Dressing an acidic, aromatic groove: substitutions in a small binder for a heptose phosphatase

Some protein surfaces ask for grease and others ask for charge. This one asks for both within a few ångströms. The target is D,D-heptose 1,7-bisphosphate phosphatase from Thorsellia, and the site on it combines a helix carrying tryptophans and several acidic residues, an exposed strand with backbone groups free to pair, and a patch of oily side chains edged by more acid. A binder has to cover the oily parts without burying a charge that has no partner, and it has to answer the acids without crowding the strand. All structures and binding effects described here come from computation; none has been measured in a laboratory.

The target's sequence: MKPAIFLDRDGTLNLDKGYVHKIDDFKFFDGVIDSLKKLQEMDYLLVLVTNQSGIARGLFSESDFIQLTEWMDWSLADRGVNLDGIYYCPHHKDSLIDEYCLSCDCRKPKPGMLLDAAAELEIDLSKSIMVGDKIDDLVAAFEAGINDRYLIQWEEQKNYNRLHEVKTPKLESYEKIVTAHITSLDELIKLIK

The binder is a minibinder of 63 residues, and it starts from this sequence: MLKIVASWFAPRNPEFRNRRLLREADGSLALLERDPDDPGDHRSRVREISEEEFERLFREFRR

The predicted pose of the binder on its target:
């Protein structure tokens, strides 16, 4: 079994503009692809785990998500980064769309996507790392038995939020959930190397 | 028991570099394949596949 870096998408790999589902709205954080390549070279599996409740809310279709994900995945592959798995949750218990109206075990902060990835990809969760920009990501990781849990807040994201008057949640004291706060994936690499 | 995790897999095996496996939320299984002669085209051809074929390809992806 191999360790993995579990990654959120919006706010972790790309600028979070809210319900990002179009290629034209998707922007990788500066330097993130180079950092992913370094993590891959350190023999970590790379696993993306993302809540996509915009599908359940009817803001975009699963096909829209798949098309964006296809573009993102090939863009990474062409630059030498292969995501070993991408897991997504399109559900919400309050959805008006029957297919997505579900109180599932996969939507973070529940650990279902992480547990499924570990079973399917033969991941050693206890040696794995979670990186996310929301506490829900780290709670899911804690419930899954992932010991190293990093809260990431990119400067590029902070600048976007300030410019567009997006409220940033005040970080509560969740010290036993958060291993460390980082501002980039390159910072993570320095901490684990 | 119904597993409701949707997922997308890339191969570690470079022979299959232009292929991906997809499990959609409704349980549908697909093989996605990019044209190797047009690497600038990020569109894939989609073929619906059986659970048996999915499992076989998944093992080959990880070989």
């Amino acid at each position: 079994m191999k360790p993995a870096i579990f990654l959120d998408r919006d706010g972790t790999l790309n600028l979070d503009k809210g319900y990002v589902h179009k290629i034209d709205d998707f922007k990788f954080f500066d330097g993130v692809i180079d950092s992913l390549k370094k993590l891959q070279e350190m023999d970590y599996l790379l696993v993306l785990v993302t809540n996509q409740s915009g599908i359940a809310r009817g803001l975009f279709s699963e096909s829209d998500f798949i098309q964006l994900t296809e573009w993102m995945d090939w863009s990474l592959a062409d630059r030498g980064v292969n995501l070993d798995g991408i897991y997504y949750c399109p559900h919400h218990k309050d959805s008006l769309i029957d297919e997505y109206c579900l109180s599932c075990d996969c939507r973070k902060p529940k650990p279902g996507m992480l547990l499924d990835a570990a079973a399917e990809l033969e991941i050693d969760l206890s040696k794995s790392i979670m990186v996310g920009d929301k506490i829900d990501d780290l709670v899911a990781a804690f419930e899954a038995g992932i010991n190293d849990r990093y809260l990431i807040q990119w400067e590029e994201q902070k600048n976007y939020n300030r410019l567009h008057e997006v409220k940033t949640p005040k970080l509560e004291s969740y010290e036993k959930i958060v291993t460390a706060h980082i501002t980039s994936l390159d910072e993570l690499i320095k901490l684990i190397k | 028991m119904l597993k409701i995790v949707a997922s997308w897999f890339a191969p570690r095996n470079p022979e299959f570099r232009n292929r991906r496996l997809l499990r959609e939320a409704d349980g549908s299984l697909a093989l996605l394949e990019r044209d190797p002669d047009d690497p600038g085209d990020h569109r894939s051809r989609v073929r619906e596949i059986s659970e048996e074929e999915f499992e076989r390809l998944f093992r080959e992806f990880r070989r």

In the starting model, the binder lays a strand beside the target's. Binder Ala6 pairs through its backbone with target Tyr88, and binder Trp8 does the same with target Ile86 while its large side chain covers Ile66, Thr69 and Glu70 and hydrogen-bonds to Asp73. Around that core sit charged binder residues: Arg20 faces target Asp73, Arg34 faces Asp78, and Arg23 faces Glu120. Binder Phe9 and Phe58 rest against target Leu121. This design is the first incumbent, and every mutant changes one residue of whichever design is the incumbent at the time.

The first mutant puts glutamate in place of Arg20, and this substitution is predicted to render the binder far less potent at binding the target. In the incumbent, Arg20 sits on a strand, lies against target Asp73 and Trp74, and forms a salt bridge with Asp73. With glutamate there, the model no longer settles on a trustworthy arrangement, so no new contacts can be read. The likely reason is charge: an acid now faces an acid where a salt bridge used to be. The incumbent stays.

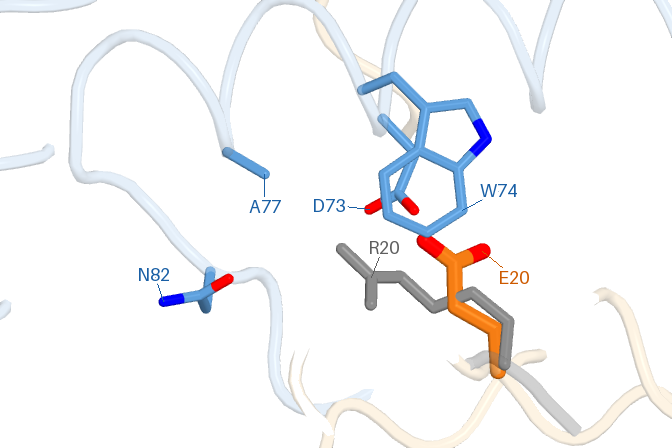
Glutamate (orange) in place of binder Arg20 (gray), laid onto the earlier design's pose, with target Asp73, Trp74, Ala77 and Asn82 in blue. Here and below, any dashes link polar atoms that lie close in one sampled model; the text counts only contacts that most of the models share.

Next comes isoleucine in place of Arg34. Against the target, this mutant is predicted to perform far worse than the incumbent. Arg34, in a loop, rests on target Trp74 and forms a salt bridge with Asp78. Isoleucine keeps the contact with Trp74 and adds one with Glu70, but it cannot pair with Asp78. The binder also shifts in its pose, and Arg20 loses its contact with Trp74 while Leu22 loses Ile66. The missing positive charge probably matters, since greasy contact with the tryptophan survives. The incumbent is unchanged.

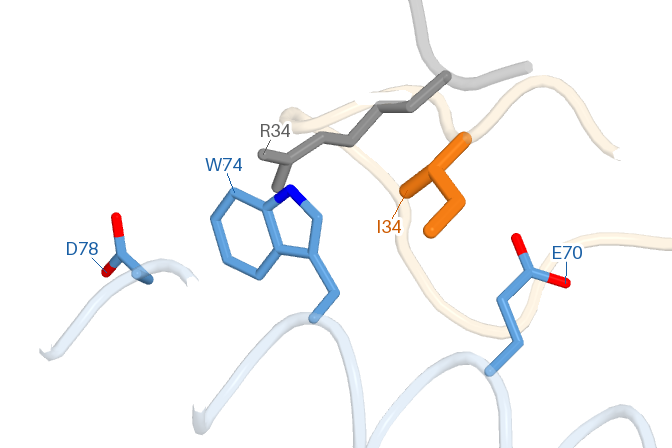
Isoleucine in place of binder Arg34, with target Glu70, Trp74 and Asp78.

What is modeled next is glutamate in place of Arg23, and it appears, by prediction, to impair binding to the target. Arg23 is a strand residue whose contribution is a salt bridge with target Glu120. Glutamate leaves two negative charges near each other instead, and repulsion between them is the simplest explanation. Binder Phe9 gains a contact with Glu120, but Trp8 loses its packing against Asp73 and Leu22 its contact with Ile66. The incumbent carries on with Arg23.

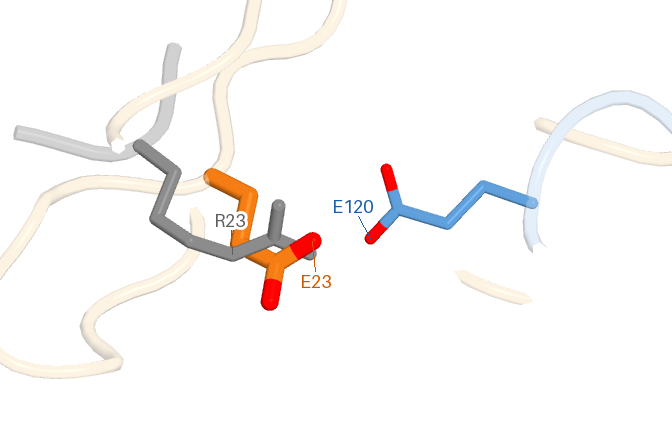
Glutamate in place of binder Arg23, with target Glu120.

The consequence of tyrosine in place of Ser44 is binding predicted to be much weaker. Ser44 is a small loop residue that hydrogen-bonds to target Glu70 and Trp74, with its own backbone also bonding to Glu70. Tyrosine lies against both of those residues and keeps a hydrogen bond to Trp74, but the bonds to Glu70 are gone. Its size may be the trouble, as a bulky ring now occupies a spot that a small polar residue filled. Ser44 stays in the incumbent.

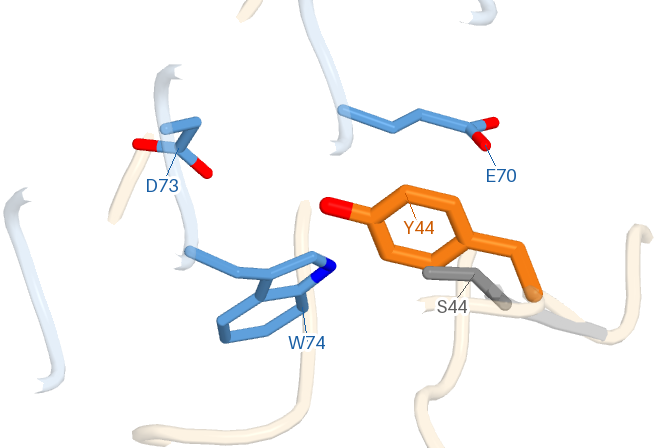
Tyrosine in place of binder Ser44, with target Glu70, Asp73 and Trp74.

In the mutant with glycine in place of Ala6, the binder's hold on the target is predicted to be stronger. Ala6 is on the strand that pairs with the target, and its backbone bonds to that of Tyr88 while its methyl group touches the same residue. Glycine gives up the methyl contact and keeps the backbone pairing. Nearby, binder Ile4 picks up a backbone hydrogen bond to target His91 and contacts with Cys104 and Cys106. A smaller residue may let this stretch sit more comfortably against the target. The glycine is carried forward, and this mutant becomes the incumbent.

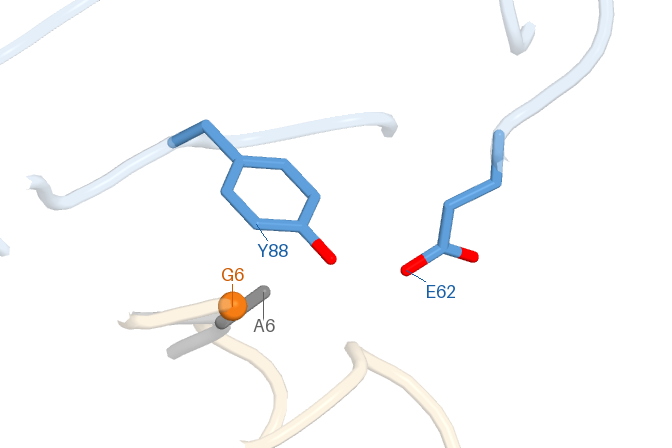
Glycine in place of binder Ala6, with target Glu62 and Tyr88.

Back at position 20, the mutant with leucine in place of Arg20 is likely, on the model's prediction, to bind the target far less avidly than the incumbent. Arg20 here has its salt bridge with target Asp73, its contact with Trp74 and a hydrogen bond to Asn82. Leucine is no acid, so repulsion is not the issue, yet the model again fails to commit to a pose. The inference that fits both replacements is that the positive charge beside Asp73 is needed. Arg20 remains.

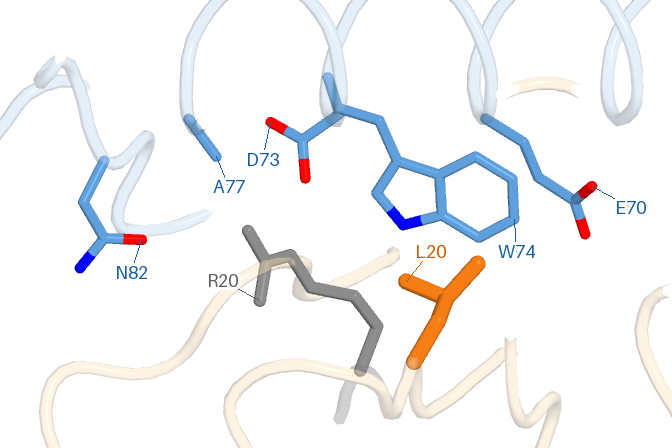
Leucine in place of binder Arg20, with target Glu70, Asp73, Trp74, Ala77 and Asn82.

Isoleucine in place of Phe9 is predicted to render the binder neither more nor less potent at binding the target. Phe9 is a strand residue lying on target Tyr87 and Leu121. Isoleucine, also oily but smaller, keeps Tyr87 and lets go of Leu121. Binder Ala10 gains a backbone pairing with Asp84, while Arg23 loses its salt bridge with Glu120. Such gains and losses may offset one another, though the contacts alone cannot prove it. With no advantage shown, the incumbent keeps Phe9.

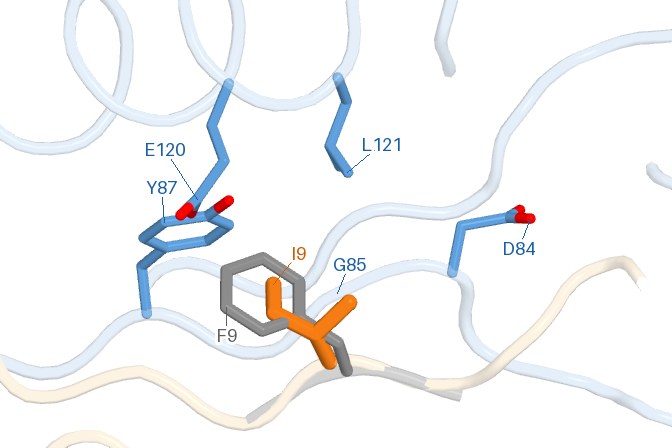
Isoleucine in place of binder Phe9, with target Asp84, Gly85, Tyr87, Glu120 and Leu121.

Now methionine goes in place of Gly6, and against the target this mutant is predicted to perform worse than the incumbent. Gly6 offers only its backbone pairing with Tyr88. Methionine brings a long side chain that does lie on Tyr88, but the backbone pairing disappears, and Leu22 and Glu24 both lose contact with Ile66. Side-chain bulk probably disturbs the strand's fit here. The incumbent keeps its glycine.

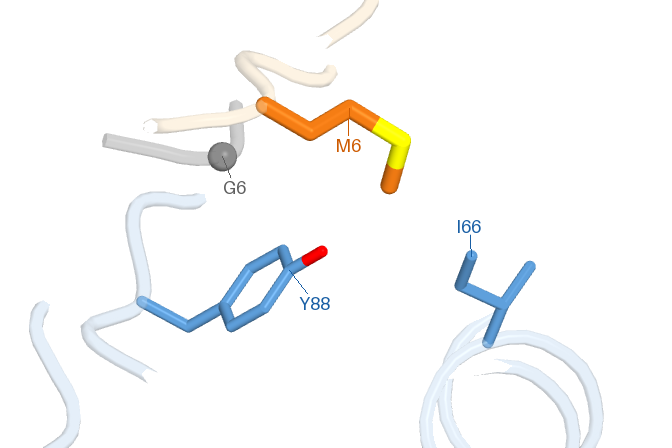
Methionine in place of binder Gly6, with target Ile66 and Tyr88.

One residue along, the model has alanine in place of Ser7, and this appears, by prediction, to enhance binding to the target. Ser7 lies against the side of target Tyr87 without any hydrogen bond to it. Alanine makes the same contact, and binder Phe58 gains one with Glu120. The likely reason is polarity: a hydroxyl group with no partner on the target is exchanged for a plain methyl against an aromatic residue. The alanine joins the glycine in a new incumbent.

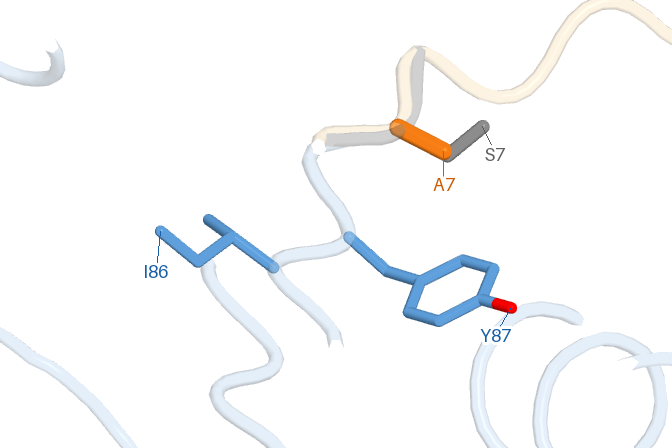
Alanine in place of binder Ser7, with target Ile86 and Tyr87.

The consequence of leucine in place of Arg20, now tried on this newer incumbent, is again binding predicted to be much weaker. This time the pose can be read. Leucine still touches target Trp74, but the salt bridge with Asp73 is gone, Trp8 loses its hydrogen bond to Asp73, and His42 loses its bond to Asp78. Contact with the tryptophan evidently does not make up for the lost charge in the model's view. Arg20 stays.

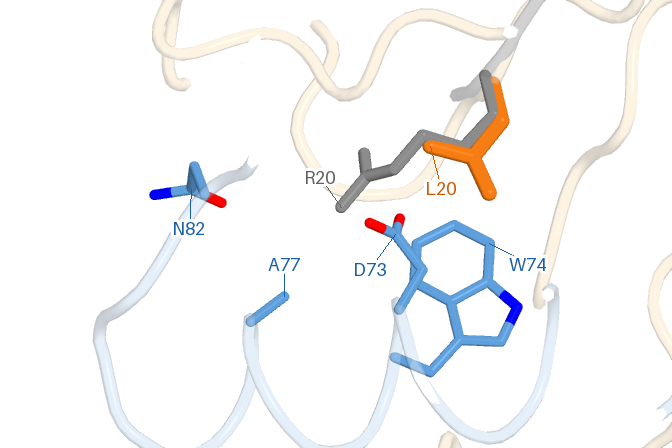
Leucine in place of binder Arg20 in the newer design, with target Asp73, Trp74, Ala77 and Asn82.

In the mutant with arginine in place of Ala10, the binder's hold on the target is predicted to be weaker. Ala10 is a loop residue that only grazes target Leu83 and Asp84. Arginine reaches further, touching Asn82, Leu83 and Asp84 and forming a salt bridge with Asp84, but Phe58 loses its contacts with Glu120 and Leu121. The new contacts look favorable, so they don't explain the result; the loss at Phe58 may be part of it. Ala10 stays.

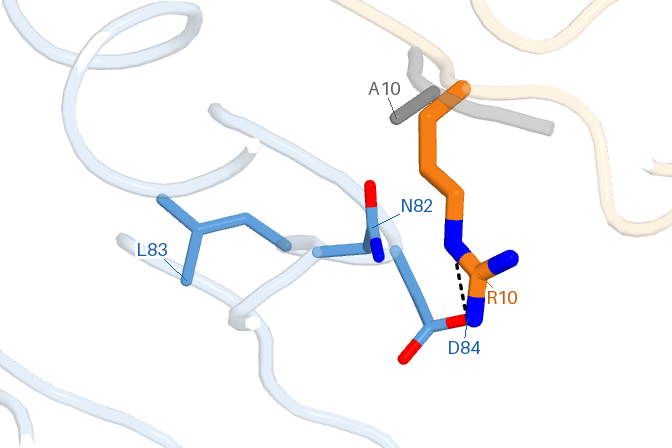
Arginine in place of binder Ala10, with target Asn82, Leu83 and Asp84.

The mutant with methionine in place of Glu24 is likely, by prediction, to bind the target more avidly than the incumbent. Glu24, on a strand, lies over target Ile66 with its negative charge close to that of Glu62. Methionine keeps the contact with Ile66 and carries no charge, so relief of repulsion is a reasonable inference. Binder Lys3 also gains backbone bonds to His91 and Glu99. The methionine is carried forward, alongside Gly6 and Ala7.

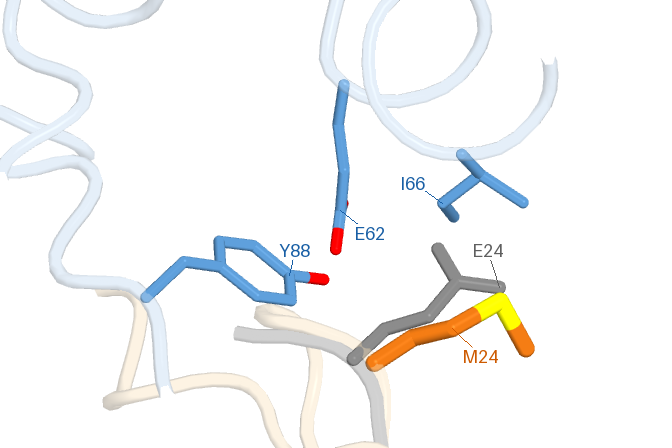
Methionine in place of binder Glu24, with target Glu62, Ile66 and Tyr88.

Glutamate in place of Arg23 returns on this incumbent, and it is predicted to render the binder far less potent at binding the target. As before, a salt bridge with target Glu120 gives way to two like charges, which probably repel. Here Lys3 also loses its bonds to His91 and Glu99. Arg23 is kept.

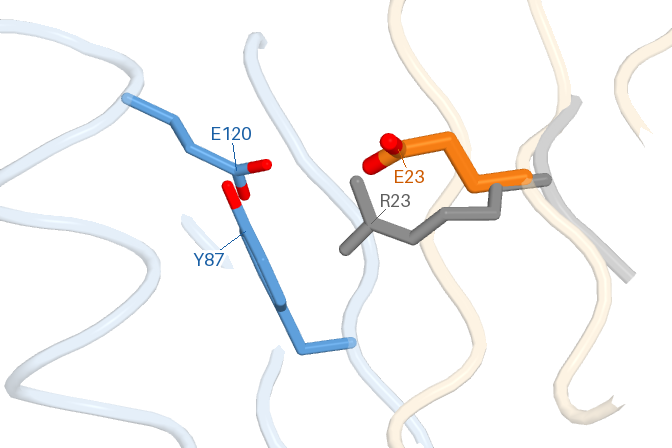
Glutamate in place of binder Arg23 in the newer design, with target Tyr87 and Glu120.

With isoleucine in place of Arg62, the mutant is predicted to perform on par with the incumbent. Arg62, on the binder's helix, hydrogen-bonds to the backbone of target Leu121 and lies against that residue. Isoleucine only brushes Glu120, Leu121 and Glu122, while Arg12 gains a contact with Leu45. The arginine's contacts here seem to be worth little in the prediction. The incumbent keeps Arg62.

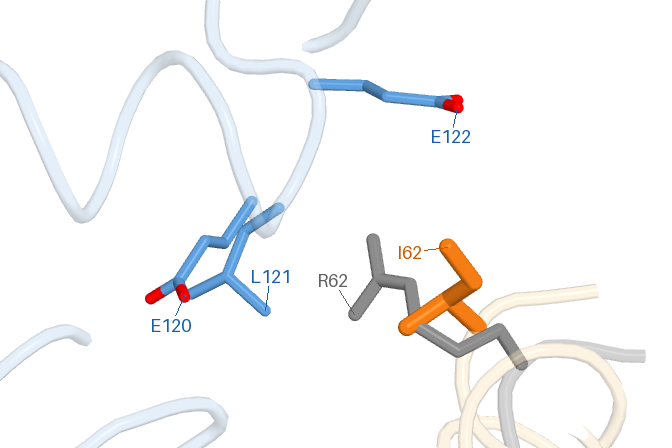
Isoleucine in place of binder Arg62, with target Glu120, Leu121 and Glu122.

What is modeled next is tyrosine in place of Leu2, and it appears, by prediction, to impair binding to the target. Leu2, in the loop near the binder's start, rests on target Glu99. Tyrosine finds no lasting contact, and neighboring Lys3 loses its bonds to His91 and Glu99. The larger ring may not fit where leucine did. Leu2 stays, and so does the incumbent.

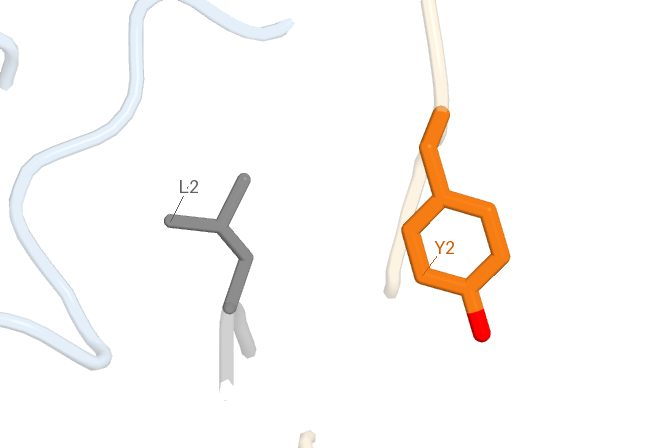
Tyrosine in place of binder Leu2, with the old binder laid onto the new pose; no target residue lies close enough to be drawn.

The best design overall is therefore the one with glycine at 6, alanine at 7 and methionine at 24, and its predicted binding is far better than that of the start: MLKIVGAWFAPRNPEFRNRRLLRMADGSLALLERDPDDPGDHRSRVREISEEEFERLFREFRR

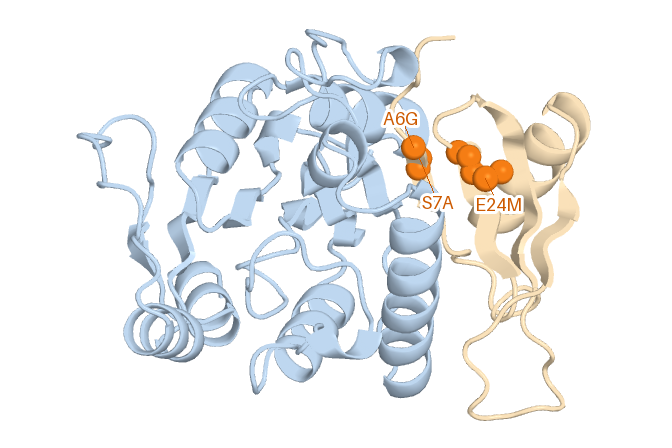
The whole final complex, target in pale blue and binder in pale orange, with the side chains that differ from the start shown as orange spheres.

What does this target want from a binder? The predictions favor positive charge opposite its acids. Arginine at 20, facing Asp73, is the clearest case, since both glutamate and leucine cost a great deal there. Arginine at 34, facing Asp78, looks similar from a single replacement, and arginine at 23, facing Glu120, should at least not become an acid. Extra charge is no guarantee, though, as arginine at 10 shows.

Along the paired strand, they favor little or no side chain at 6, where glycine beats both alanine and methionine, and a small nonpolar one at 7, against Tyr87. At 24, an uncharged, oily side chain suits Ile66 better than an acid beside Glu62. Position 44 favors small and polar over a large ring, and position 2 favors leucine over tyrosine. Positions 9 and 62 tolerate isoleucine, so they may be places to vary for other reasons. Trp8 and His42 make many modeled contacts with the tryptophan-bearing helix, but neither was varied, so their importance is only presumed. The things to avoid are acids facing acids, arginines traded for grease, and bulk where the strand or a tight loop has little room.